User: Which surface of this archaeal Roadblock/LAMTOR2 domain-containing protein does the nanobody cover?

Target: MWVTIAQQKLRSLMEDVMIGCGRWIEAIIIVSKDGSPMAYSANIDLEPDYVAAATSSIAGVTSSVLELLDSRGFDGIDIRLKEDRYLLLRSYESHYVVALTKPTPQLRFVNLALDACLSSGNEDV

Starting nanobody: ELQLVESGGGLVQAGGSLTVSCAASGFLGSINVLGWSRQAPGKERELVAGITRRGKSDYADTVKGRFTISRDNAKNTLYLQMNSLKPEDTAMYYCARLGAGGVKEDEPGDYWGQGTQVTVSG

Model: A helical face with a hydrophobic centre and charged edges. Binder V33, L47, T52 and L98 together cover target W24, F109, L112, A113 and A116. Binder K56 forms a salt bridge with target D115, while binder D58 and D61 pair with target R108. Numbering is sequential along each chain, not by antibody convention. All structures and binding effects here are computed, not measured. Each design modifies the parent, the best so far.

User: What does D58→L/G99→R do?

Model: The predicted effect is strongly negative, and no reliable pose emerges. Leucine cannot keep the CDR2 salt bridge to target R108, and arginine may crowd CDR3 against target G20. Either could be responsible.

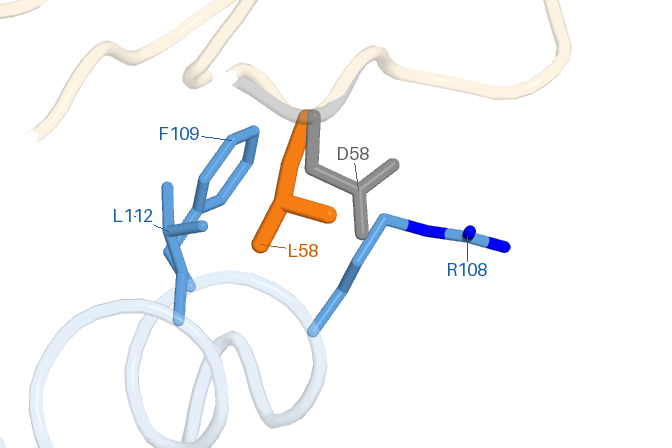
D58→L on the parent's pose near target R108, F109 and L112, with the old side chain gray, the new orange and the target blue. Dashes in these pictures mark polar contacts in a single prediction; only those that persist from model to model count as bonds in the text.

User: And T52→F/G101→Q?

Model: Strongly negative in the prediction, with the binder's placement uncertain. Binder T52 rests against target L112 and A116, where phenylalanine may not fit. Binder G101 has no consistent contact to lose, but glutamine could alter its loop.

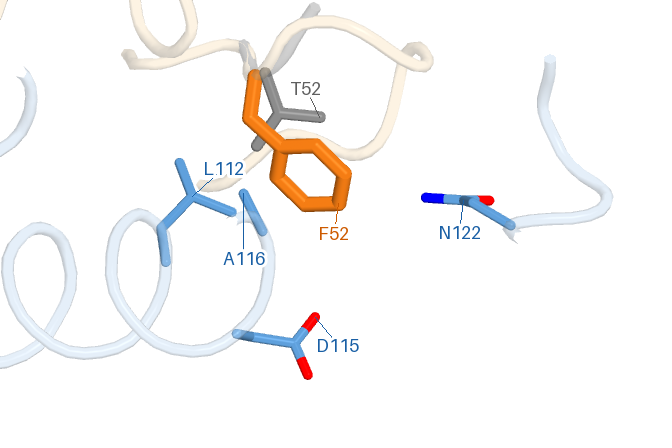
T52→F on the parent's pose, near target L112 and A116.

User: What about N32→H/D58→R?

Model: A large negative effect is predicted, without a dependable pose. Binder N32 only grazes the target, whereas D58 pairs with target R108. Reversing that charge plausibly causes repulsion, though histidine may contribute.

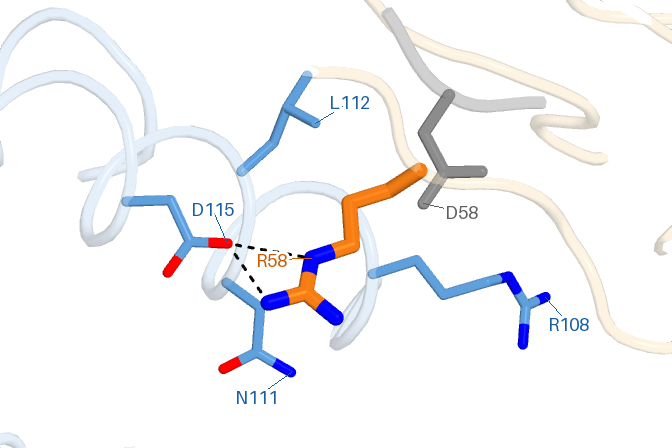
D58→R beside target R108, L112 and D115.

User: How does N32→E/G99→P/G102→E fare?

Model: Its predicted effect is negative, and the new contacts are uncertain. Glutamate at binder position 32 might repel nearby target D16, while replacing two CDR3 glycines restricts the shapes that loop can adopt.

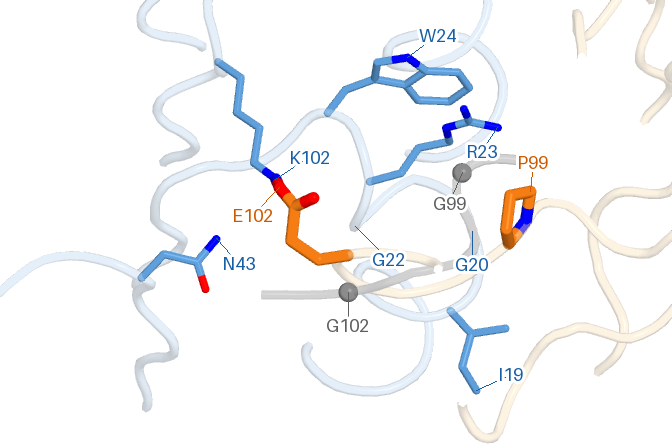
G99→P/G102→E with target I19, G20, G22 and R23.

User: And G50→L/S57→L/A100→Y?

Model: The prediction is strongly negative, with no trustworthy pose. In the parent, G50 and S57 brush target L112, and A100 brushes target I19. Larger side chains may lack room there.

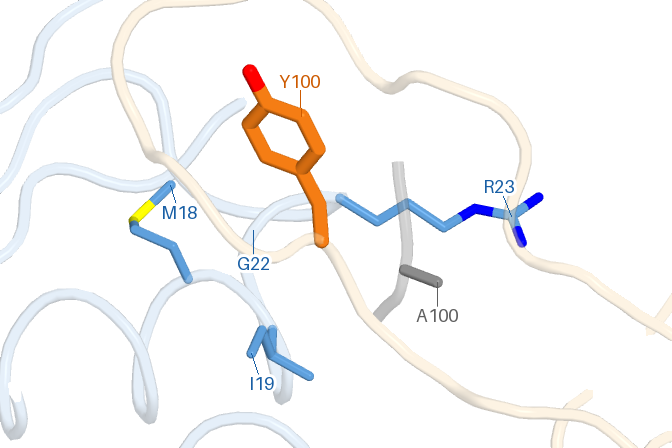
A100→Y on the parent's pose, near target M18, I19 and R23.

User: What happens with K56→R/D58→W/A100→D?

Model: The computed effect is large and negative, leaving placement unresolved. Arginine could in principle preserve the pairing with target D115, but tryptophan puts a bulky neutral ring where an acid meets target R108. Aspartate also brings charge near hydrophobic target I19.

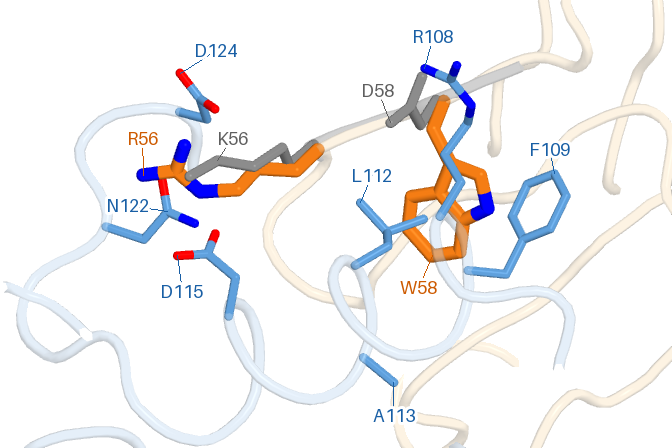
K56→R/D58→W on the parent's pose, near target R108, L112 and D115.

User: What about V33→Y/T52→Y/V103→M?

Model: Predicted to be strongly negative, with no convincing pose. Compact V33 and T52 sit against the target helix bearing L112, so two tyrosines may hold the surfaces apart. Binder V103 has no lasting contact in the parent, which is still the starting design.

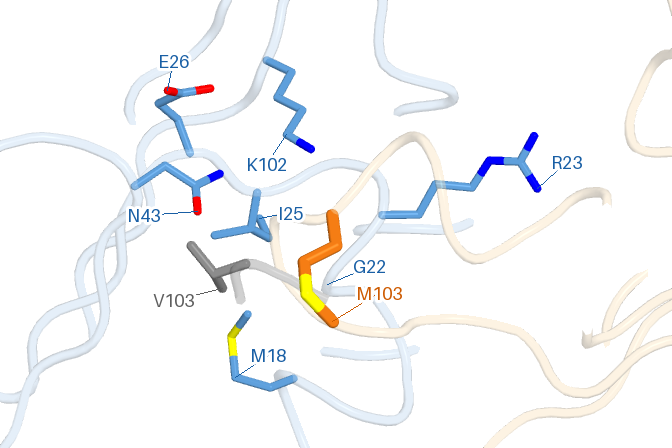
V103→M on the parent's pose, near target M18, R23 and N43.

User: And S30→R/R54→K?

Model: The predicted effect is positive, and this becomes the parent. In CDR1, S30 has no stable partner, whereas the longer, positive R30 forms a salt bridge with target D16. Binder position 54 trades glancing contacts with target S119 and V125 for one with E123, and binder G99 gains a backbone hydrogen bond to target C21. Charge pairing may help, but neither change is isolated.

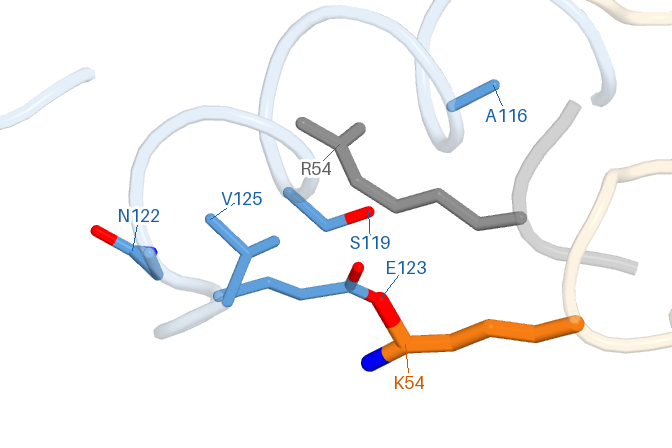
R54→K near target S119, E123 and V125.

User: What does R30→L/G99→W/K104→Y do?

Model: It has a strongly negative predicted effect and no reliable pose. Leucine cannot pair with target D16, and tryptophan may obstruct the close approach that lets binder G99 hydrogen-bond to the backbone of target C21 and G22. Binder K104 has no regular contact to lose.

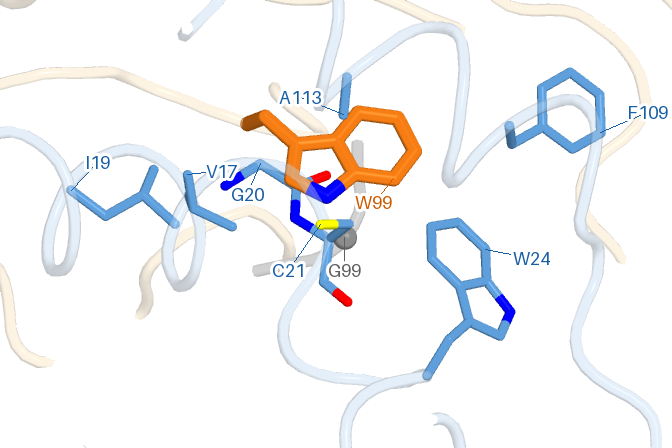
G99→W on the parent's pose, near target G20, C21 and W24.

User: How about I51→Y/T52→E/E105→G?

Model: The effect is predicted to be negative. The changed positions' contacts don't explain it: 51 still grazes target L112, 52 still meets L112 and A116, and 105 stays free. Elsewhere, CDR3 gains contacts with target M18 and N43, but backbone hydrogen bonds disappear between binder Y59 and target R108, and between binder G99 and target C21 and G22. Those losses may outweigh the gains.

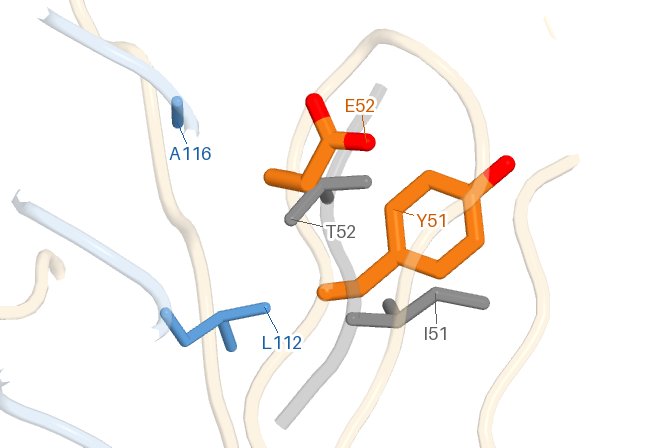
I51→Y/T52→E beside target L112 and A116.

User: And R30→K/R53→K/G101→D?

Model: Roughly neutral in the prediction, so the parent stays. Binder K30 loses the bridge to target D16, and position 53 remains unengaged. Binder D101 lies against target R23, where glycine instead bonds to the backbone of target M18. The binder's Y59 and G99 hydrogen bonds also vanish, so the contacts don't readily explain the tie.

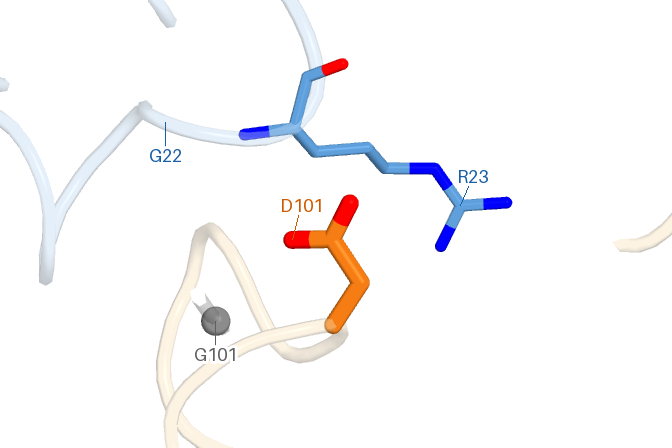
G101→D near target G22 and R23, with the parent laid onto the new pose.

User: What follows from R53→S/G99→Y?

Model: A negative predicted effect. Binder position 53 still contacts nothing consistently, while Y99 leans on target A116 and C117 in place of glycine's backbone bonds. The binder shifts, bringing its I31 against target A116 and S120 but breaking its Y59 bond to target R108. Tyrosine's bulk plausibly drives that movement.

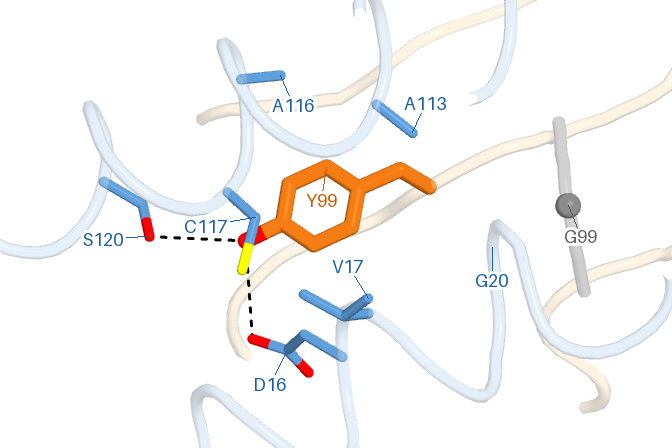
G99→Y near target A116 and C117, with the parent laid onto the new pose.

User: What about L98→I/G101→P/K104→D?

Model: The predicted effect is strongly positive, making this the parent. Where L98 only skims target G20 and F109, I98 nestles against F109 and makes a backbone hydrogen bond to target R23. Binder P101 rests on target G22, replacing glycine's bond to M18. Binder D104, unlike the unengaged lysine, forms a salt bridge with R23, which binder V103 now touches too. Although binder G99 loses its bond to target C21, gathering CDR3 around R23 probably helps. The three changes share the credit.

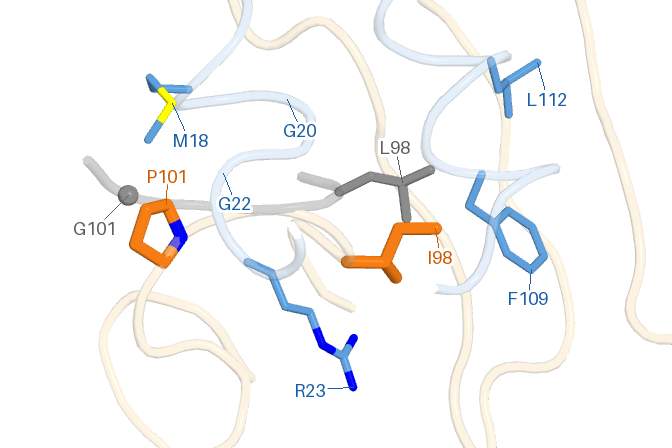
L98→I/G101→P with target G22, R23 and F109.

User: And R30→K/A100→E?

Model: The predicted effect is about neutral, and neither change is kept. Lysine preserves the salt bridge to target D16, while E100, like alanine, makes only marginal contact around target I19 and R23.

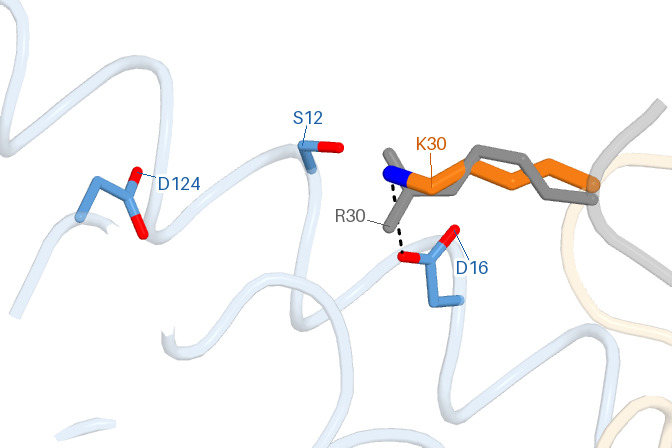
R30→K near target S12, D16 and D124.

User: How does G29→S/I31→A/R53→S fare?

Model: Its predicted effect is positive, so all three carry forward. Previously unengaged CDR1 positions now meet the target: S29 touches I19, and A31 touches D16 and I19. Binder S53 remains free. Binder N32 and V33 also gain contacts with target I19 and G20 respectively, and binder K54 bonds to the backbone of target A116. The smaller alanine may let CDR1 settle closer, though no design isolates it.

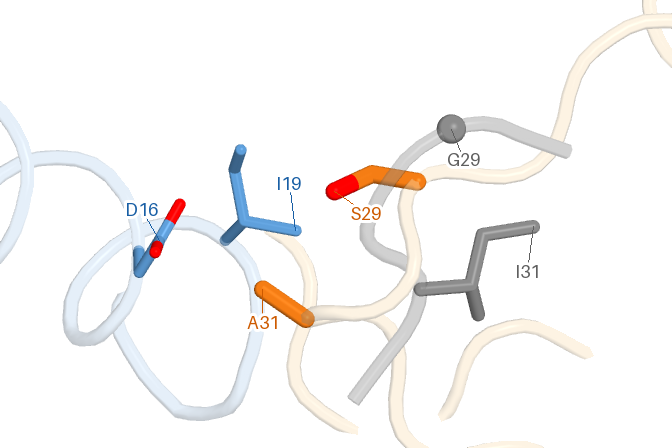
G29→S/I31→A beside target D16 and I19.

User: Which design is best overall?

Model: That one, carrying G29→S/S30→R/I31→A/R53→S/R54→K/L98→I/G101→P/K104→D. Against the start, the predicted effect is strongly positive, and the interface is modelled with confidence.

Final nanobody: ELQLVESGGGLVQAGGSLTVSCAASGFLSRANVLGWSRQAPGKERELVAGITSKGKSDYADTVKGRFTISRDNAKNTLYLQMNSLKPEDTAMYYCARIGAPGVDEDEPGDYWGQGTQVTVSG

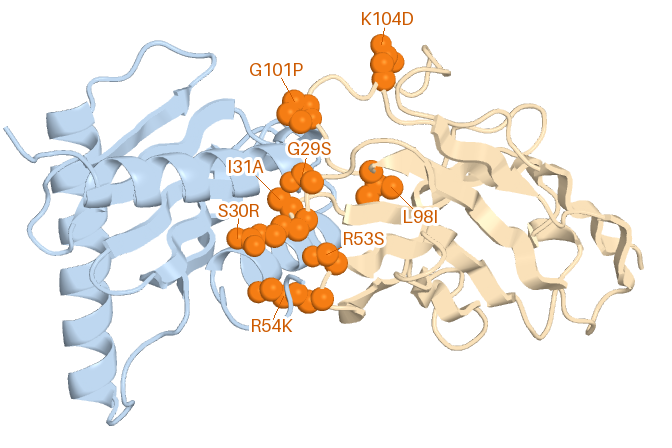
The final complex, with the target pale blue, the binder pale orange and changed side chains as orange spheres.

User: What does this target want from a binder?

Model: The predictions favor modest side chains over its hydrophobic centre: binder V33, L47, T52 and I98. Around it they favor complementary charges: binder D58 and D61 for target R108, D104 for target R23, and K54 and K56 for target E123 and D115. Small CDR1 residues suit target I19, while binder G99 and P101 fit beside target G22.

The predictions argue against bulk at binder positions 33 and 52, removing the acid at 58, and replacing glycine at 99. Each of those warnings is an inference from designs with several changes.